Student: A tyrosine sits in the first helix of this target, a Roadblock/LAMTOR2 domain-containing protein from the TACK group. How does the nanobody meet it?

The target sequence is MAIDYEFIYTFSEELLNLDSSLRWIGISNKYGVLINVEQREGLKPLMSEEESEEYAAAAVSRYRTRVKFQSKIGKLNYAVGRYENVTRITVPISNDYFLLLTIDKEKNYDDLINKMIIPFITKNRNKFHFENLND

The starting nanobody is QVQLQESGGGLVQPGGSLRLSCAASGSISSIIAMGWYRQDPGKGRELVALILGSGRLRYAGSVKGRFTISRDNAKNTVYLEMSSLKPEDTAVYYCNAFIVIRSGRLDEFWGQGTQVTVSS

Modelled complex:
């Protein structure tokens, strides 16, 4: 199942612009490979490109561990790592793609995720699976 | 259309070495990631090694220091040099690639798989 690569770029740019507290976003496949990254202009990266790739792999691995109990406690909507200087969030887009976020430490992440990020993902979810593009 | 062609599997004794190769051909615009996964019977595929488009390498912890992945960019080919092989490395090894094809679409491709058996 193919996906339009230009859409991934557009999706990422629009997502970064949903709120000023978004510092960095990454789109990862189900193997933890970053397929696109956007960072807010004017901020120095806290992590190198290599460290960000390593983080993405770890985040997807942690997601697989966390969904083990979904039949008992329900669907995992997102996961949060609260650090002293930033908050990092993993939100599944689909079974095959994941959104990784870094946001300002003082932002109310629950409101951001539930009121802006998840609705944006839901609006665009179907574009991550273009079945007719491989004809 | 993109195809992945693998070669290099086989039977070796513990401590031995093998080299796998995988060539990508077809309507390729760019390669986002390319590398190897392996699968034991009845289990899911697990990462062995990847090369990202940036050139960054990723290895599973169980193979670090024993396996080396490399790429020939001119041939769109990746190699997996496997040394100090152990019985637990026995699996079907699959080439995998995430590729933007010339139509502008990103898609995932798999090779046919090659058996690696480490046994005395």
């Amino acid at each position: 199942m193919a996906i339009d690569y230009e859409f991934i770029y557009t999706f990422s740019e629009e997502l970064l612009n949903l709120d000023s507290s978004l510092r960095w976003i990454g789109i990862s496949n189900k193997y933890g490979v970053l397929i696109n990254v956007e960072q807010r202009e004017g901020l120095k990266p806290l992590m190198s490109e290599e460290e960000s790739e390593e983080y993405a792999a770890a985040a997807v691995s942690r997601y697989r561990t966390r969904v083990k109990f979904q039949s008992k406690i329900g669907k995992l909507n997102y996961a949060v790592g609260r650090y002293e200087n930033v908050t990092r969030i993993t939100v599944p887009i689909s079974n095959d793609y994941f959104l990784l976020l870094t946001i300002d430490k003082e932002k109310n992440y629950d409101d951001l995720i539930n009121k802006m990020i998840i609705p944006f993902i839901t609006k665009n979810r179907n574009k991550f699976h273009f079945e007719n593009l491989n004809d | 259309q993109v195809q992945l062609q693998e070669s290099g599997g086989g039977l070796v004794q513990p401590g031995g070495s093998l080299r796998l190769s995988c060539a990508a051909s077809g309507s390729i615009s760019s390669i986002i990631a390319m590398g190897w996964y392996r699968q034991d019977p009845g289990k899911g595929r697990e990462l062995v090694a990847l090369i990202l488009g940036s050139g960054r390498l990723r290895y599973a912890g169980s193979v670090k220091g024993r396996f080396t992945i490399s790429r020939d960019n001119a041939k769109n080919t990746v190699y997996l040099e496997m040394s100090s092989l152990k019985p637990e490395d026995t699996a079907v090894y699959y080439c995998n690639a995430f590729i933007v094809i010339r139509s502008g679409r990103l898609d995932e491709f798999w090779g046919q798989g090659t058996q690696v058996t480490v046994s005395s």

Tutor: All structures and outcomes here are computed predictions, unconfirmed by experiment. That residue, target Tyr5, touches binder Ile32 in CDR1 and Val100 and Leu106 in CDR3. Elsewhere, CDR2 faces target Glu50 and Glu53, while the binder's framework residues Tyr37 and Trp110 rest against target Tyr31. Each change is made to the template, meaning the best binder so far.

Student: What does Asp107Leu in CDR3 do?

Tutor: It is predicted to weaken binding. The aspartate lies against target Ala2, and with leucine the nanobody cannot be placed reliably. A polar side chain may suit this spot beside the target's N terminus better.

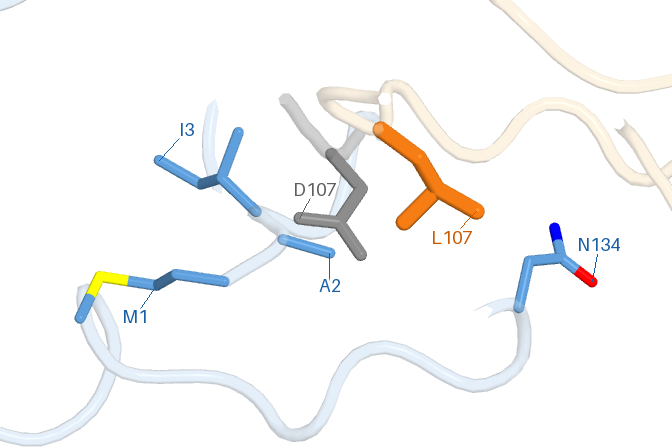
Asp107Leu near target Met1, Ala2 and Ile3, with the old side chain gray, the new one orange and target residues blue. Here and below, any dashes link polar atoms that lie close in one sampled model; some don't hold up in repeat predictions, and the text doesn't count them.

Student: And Ser29Asp in CDR1?

Tutor: Predicted binding is about the same, so the template stays. Neither residue keeps steady contact with the target. Binder Asp107 gains a hydrogen bond to the backbone of target Met1, without evident benefit.

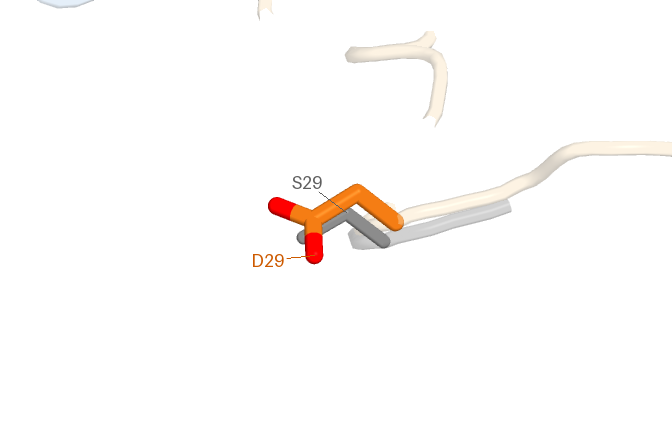
Ser29Asp, with no target residue close enough to draw.

Student: What about Leu106Gly in CDR3?

Tutor: This variant is expected to be a far weaker binder. Leucine forms a backbone hydrogen bond with target Ile3 and nestles against target Tyr5 and Ile35. With glycine, no dependable binding arrangement emerges, probably because it removes that hydrophobic packing and loosens the loop.

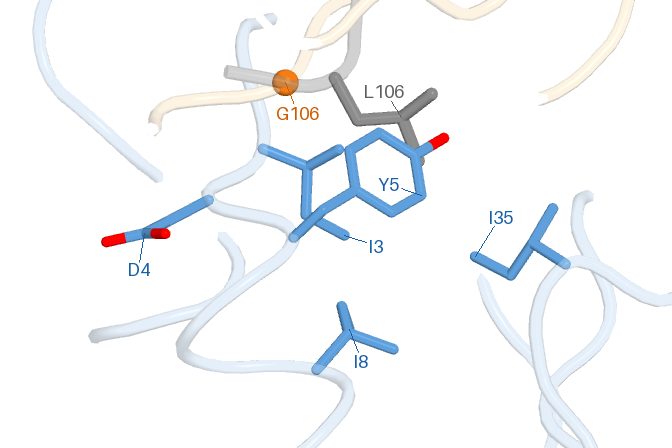
Leu106Gly with target Ile3, Tyr5, Ile8 and Ile35.

Student: How does Gly104Asn fare in the same loop?

Tutor: It leaves predicted binding essentially unchanged and is not kept. The backbone hydrogen bond to target Tyr5 survives, the asparagine bonds to target Asp4, and binder Asp107 bonds to the backbone of target Met1. Such bonds may only repay the cost of displacing water.

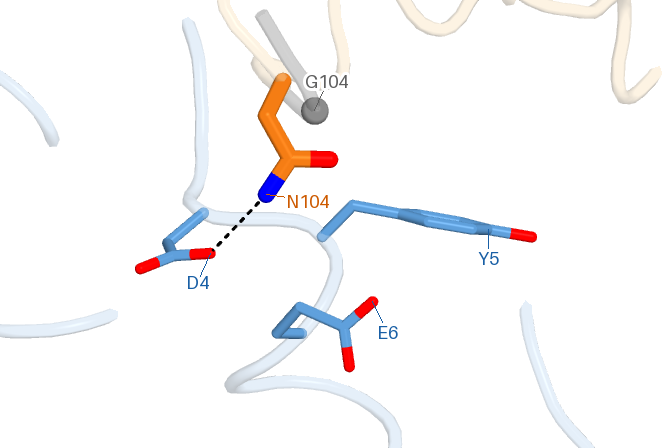
Gly104Asn beside target Asp4, Tyr5 and Glu6.

Student: What happens with Arg105Tyr/Leu106Gln?

Tutor: The pair is predicted to impair binding severely. In the template, Arg105 touches target Ala2 and Leu133, while Leu106 meets target Tyr5 and Ile35. The variant's placement is uncertain. Polar glutamine plausibly suits that hydrophobic surface poorly, but the two effects cannot be separated.

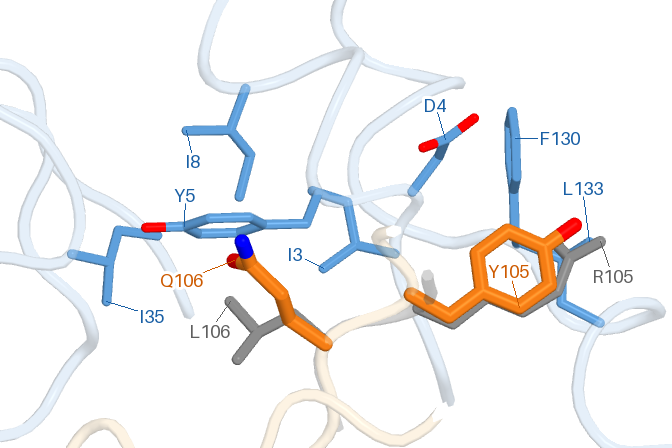
Arg105Tyr/Leu106Gln laid onto the template's pose, near target Tyr5, Ile35, Phe130 and Leu133.

Student: And Ile32Phe, back in CDR1?

Tutor: It is predicted to bind far worse. Isoleucine fits against target Tyr5 and Ile35, whereas phenylalanine yields no trustworthy complex. Both are hydrophobic, so the ring's size or shape is the likely problem.

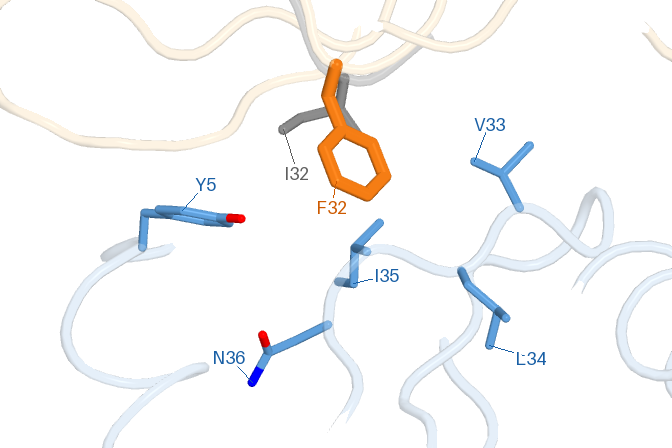
Ile32Phe laid onto the template's pose, near target Tyr5, Val33 and Ile35.

Student: What does Gly104Leu do?

Tutor: Binding is predicted to weaken. Glycine pairs its backbone with target Tyr5, but the leucine variant's contacts are uncertain. Since asparagine is tolerated, the loop may need a backbone shape that glycine and asparagine adopt more readily than leucine.

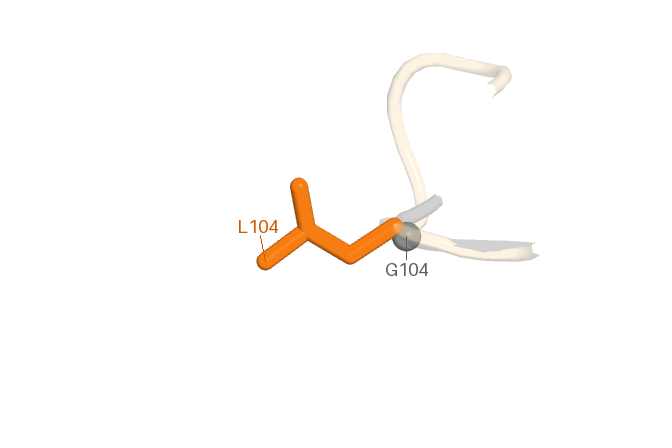
Gly104Leu, with no target residue within drawing range.

Student: How about Ser54Val/Val100Pro, spanning CDR2 and CDR3?

Tutor: That is expected to be a weaker binder. Ser54 only grazes target Glu49 and Glu53, and Val100 leans on target Tyr5. The variant has no clear docking position. Proline might distort CDR3, or valine might sit poorly beside the acids.

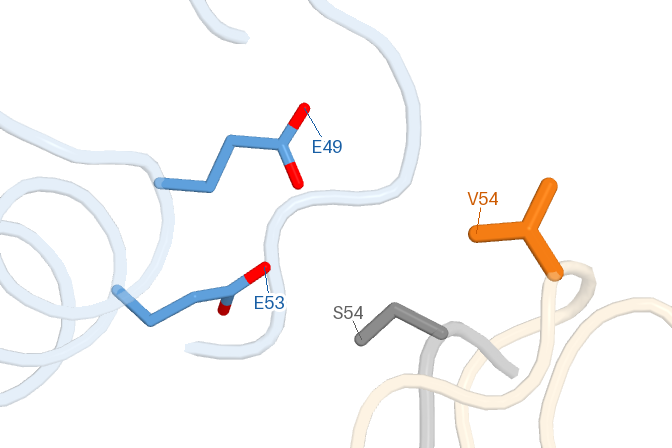
Ser54Val beside target Glu49 and Glu53.

Student: And Arg58Lys in CDR2?

Tutor: The change is predicted to impair binding. Arginine donates hydrogen bonds to the backbone of target Tyr31 and Gly32, and with lysine the complex is poorly defined. Lysine keeps the charge, so arginine's reach and forked tip may matter in this template.

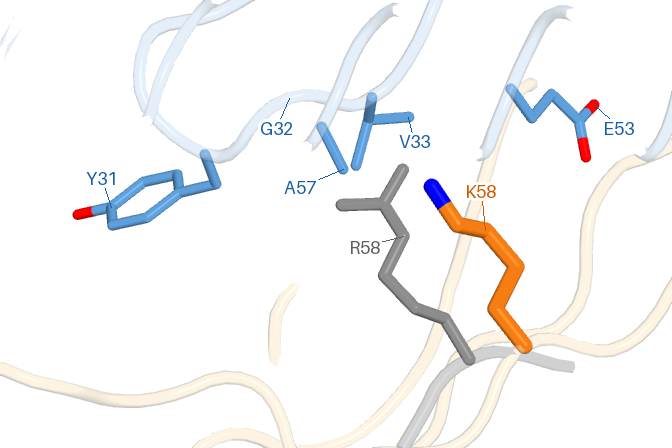
Arg58Lys with target Tyr31, Gly32, Val33 and Glu53.

Student: What comes of Leu52Phe/Leu106Ile?

Tutor: Together they are predicted to weaken binding greatly. Leu52 in CDR2 touches target Glu53, and Leu106 sits against target Tyr5 and Ile35. The new contacts cannot be read with confidence. Either the bulky ring or isoleucine's different branching could spoil the fit.

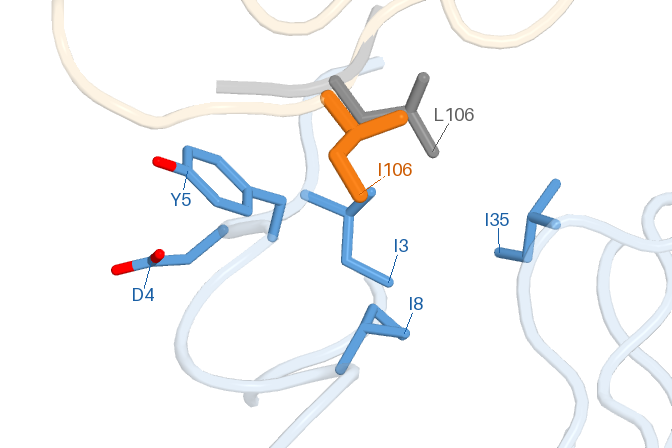
Leu106Ile with target Ile3, Tyr5, Ile8 and Ile35.

Student: What about Phe98Ile in CDR3?

Tutor: It is predicted to bind far better, and becomes the template. Phenylalanine lies against polar target Asn29, whereas isoleucine meets target Val33 and Ile35, apparently a better hydrophobic match. Binder Leu106 now also reaches target Ile8, and binder Asp107 bonds to the backbone of target Met1. The gain comes even though binder Ile32 leaves target Ile35 and binder Arg58 loses its bonds to target Tyr31 and Gly32.

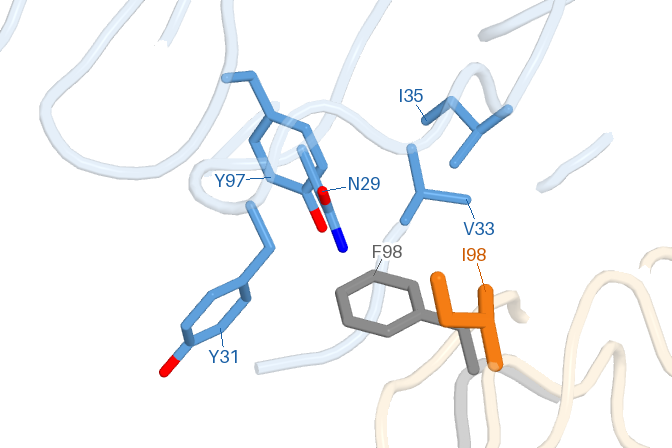
Phe98Ile among target Asn29, Tyr31, Val33 and Ile35.

Student: How does Ala33Ser in CDR1 fare?

Tutor: It is expected to be a much weaker binder. Both side chains merely brush target Val33, and binder Arg58 even regains its bonds to the target backbone. The contacts do not explain this loss.

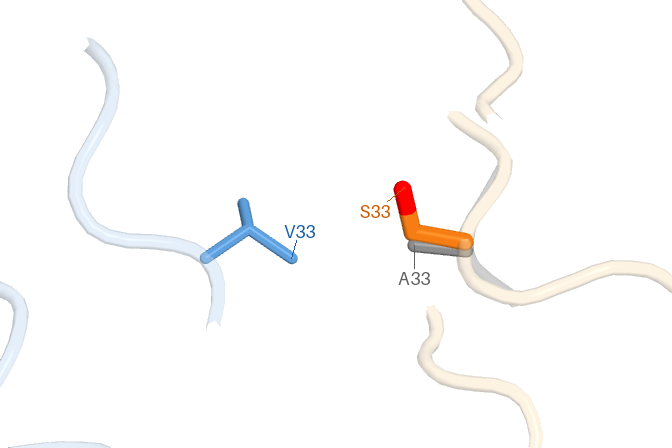
Binder Ala33Ser beside target Val33.

Student: And Leu50Ile/Ile98Val?

Tutor: This variant is predicted to bind much worse. Leu50 in CDR2 presses on target Val33, and Ile98 on target Val33 and Ile35. Their replacements only skim the target, Ile50 at Val33 and Val98 at Asn29 and Ile35. Binder Arg56 also trades its packing and salt bridge with target Glu49 for a salt bridge with Glu50. Looser hydrophobic packing is the likely cause, though neither change is isolated.

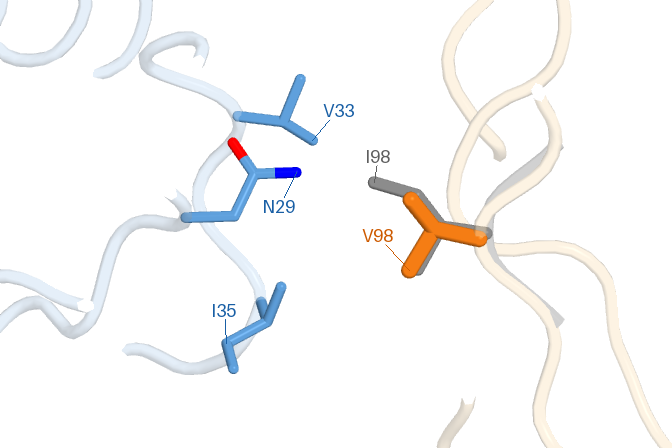
Ile98Val with target Asn29, Val33 and Ile35.

Student: What does Arg56Val do in CDR2?

Tutor: It is predicted to strengthen binding and is carried forward. Arginine forms salt bridges with target Glu49 and Glu53. Valine gives those up but keeps the packing against target Glu49 and Glu50. Binder Ser54 gains a hydrogen bond to target Glu49, and binder Arg58 to the backbone of target Gly32. A compact side chain may let the loop settle, outweighing salt bridges, which often contribute little when exposed to water.

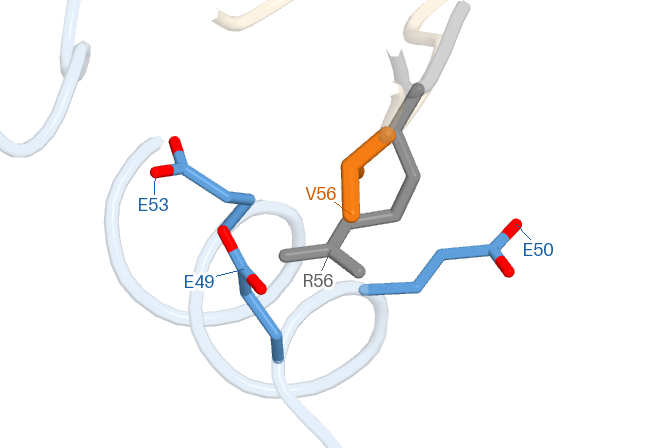
Arg56Val facing target Glu49, Glu50 and Glu53.

Student: What about Ser54Gly?

Tutor: Binding is predicted to weaken sharply. Glycine loses serine's hydrogen bond to target Glu49 and makes no lasting contact. That bond, perhaps along with a stiffer loop, seems to matter more than the contact binder Arg105 gains with target Phe130.

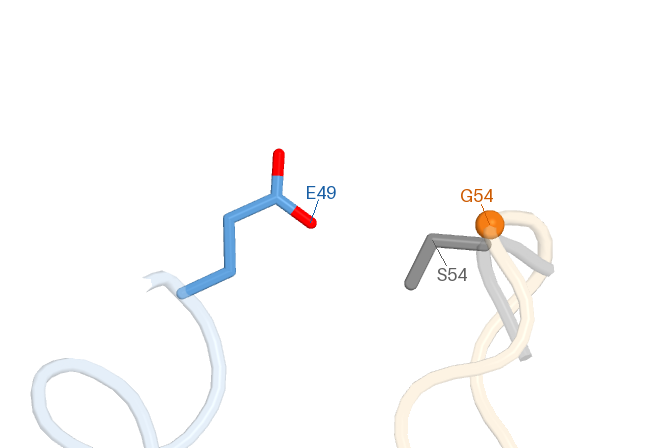
Ser54Gly beside target Glu49.

Student: And Arg105Leu in CDR3?

Tutor: This is expected to be a stronger binder, and it becomes the template. Arginine here touches target Ala2, while leucine reaches both Ala2 and Phe130. A hydrophobic side chain probably suits those nonpolar partners better. Binder Arg58 loses its bond to target Gly32, which again looks dispensable.

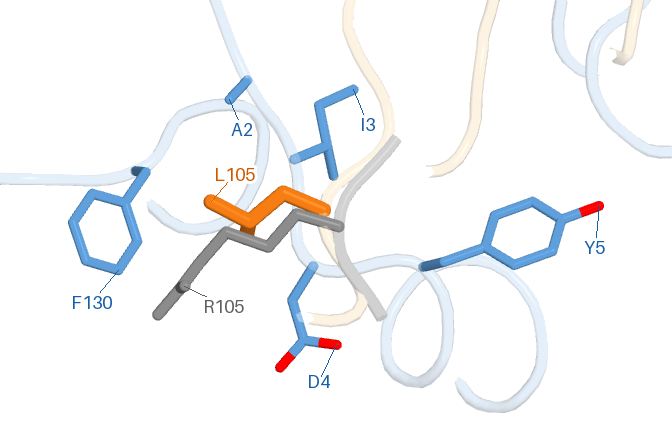
Arg105Leu with target Ala2, Ile3 and Phe130.

Student: How does Val56Tyr turn out?

Tutor: It is predicted to bind worse. Valine contacts target Glu49 and Glu50, but tyrosine shifts to Glu50 and Glu53. Binder Ser54 loses its bond to target Glu49, and binder Leu50 and Ile98 lose their packing against target Val33 and Ile35, respectively. As with arginine, bulk here may displace neighboring contacts.

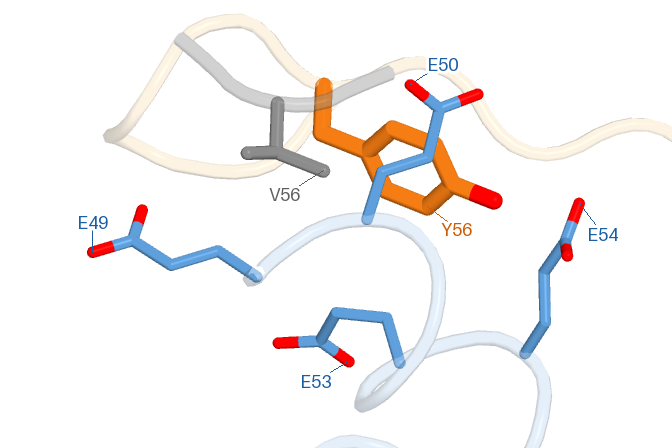
Val56Tyr facing target Glu49, Glu50, Glu53 and Glu54.

Student: What about Leu52Lys/Ile101Thr?

Tutor: The pair is predicted to improve binding, and both changes are kept. Leucine simply rests against target Glu53. Lysine keeps that contact and adds a salt bridge to it, packing against target Val33 and a hydrogen bond to the backbone of target Leu34. Neither residue at 101 in CDR3 steadily touches the target. Lysine's hydrocarbon stem and charged tip make it the likelier contributor, but no variant isolates it.

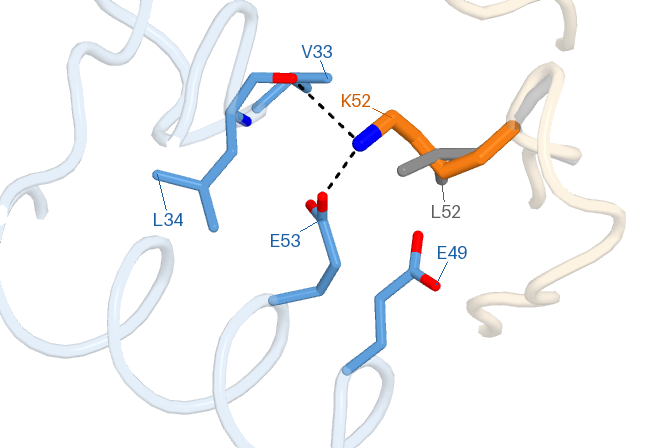
Leu52Lys with target Val33, Leu34, Glu49 and Glu53.

Student: Which design is best overall?

Tutor: The one carrying Leu52Lys/Arg56Val/Phe98Ile/Ile101Thr/Arg105Leu. It is predicted to bind far better than the starting nanobody, with a confidently modelled interface.

Its sequence is QVQLQESGGGLVQPGGSLRLSCAASGSISSIIAMGWYRQDPGKGRELVALIKGSGVLRYAGSVKGRFTISRDNAKNTVYLEMSSLKPEDTAVYYCNAIIVTRSGLLDEFWGQGTQVTVSS

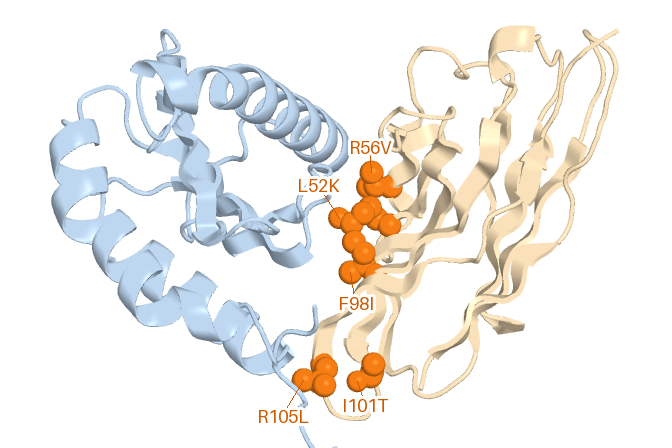
The whole final complex, with the target pale blue, the binder pale orange and side chains that differ from the start as orange spheres.

Student: So what does this target want from a binder?

Tutor: The predictions favor closely fitted aliphatic side chains in CDR3: Ile98 against target Val33 and Ile35, Leu105 against target Ala2 and Phe130, and Leu106 against target Tyr5, Ile8 and Ile35. That loop also pairs its backbone with target Ile3 and Tyr5, and does better with glycine or asparagine at 104, and aspartate at 107, than with leucine. Binder Tyr37 and Trp110 cover target Tyr31, though no variant tests them.

In CDR2, they favor Leu50 on target Val33, Ser54 bonding to target Glu49, a compact valine at 56 and probably lysine at 52 beside target Glu53. Positive charge seems to help only when well placed, even facing an acidic helix.

They disfavor glycine at binder positions 54 and 106, aromatic rings at 32, 56 and 98, serine at 33 and, in the starting design, lysine at 58. Extra hydrogen bonds alone do not reliably improve predicted binding.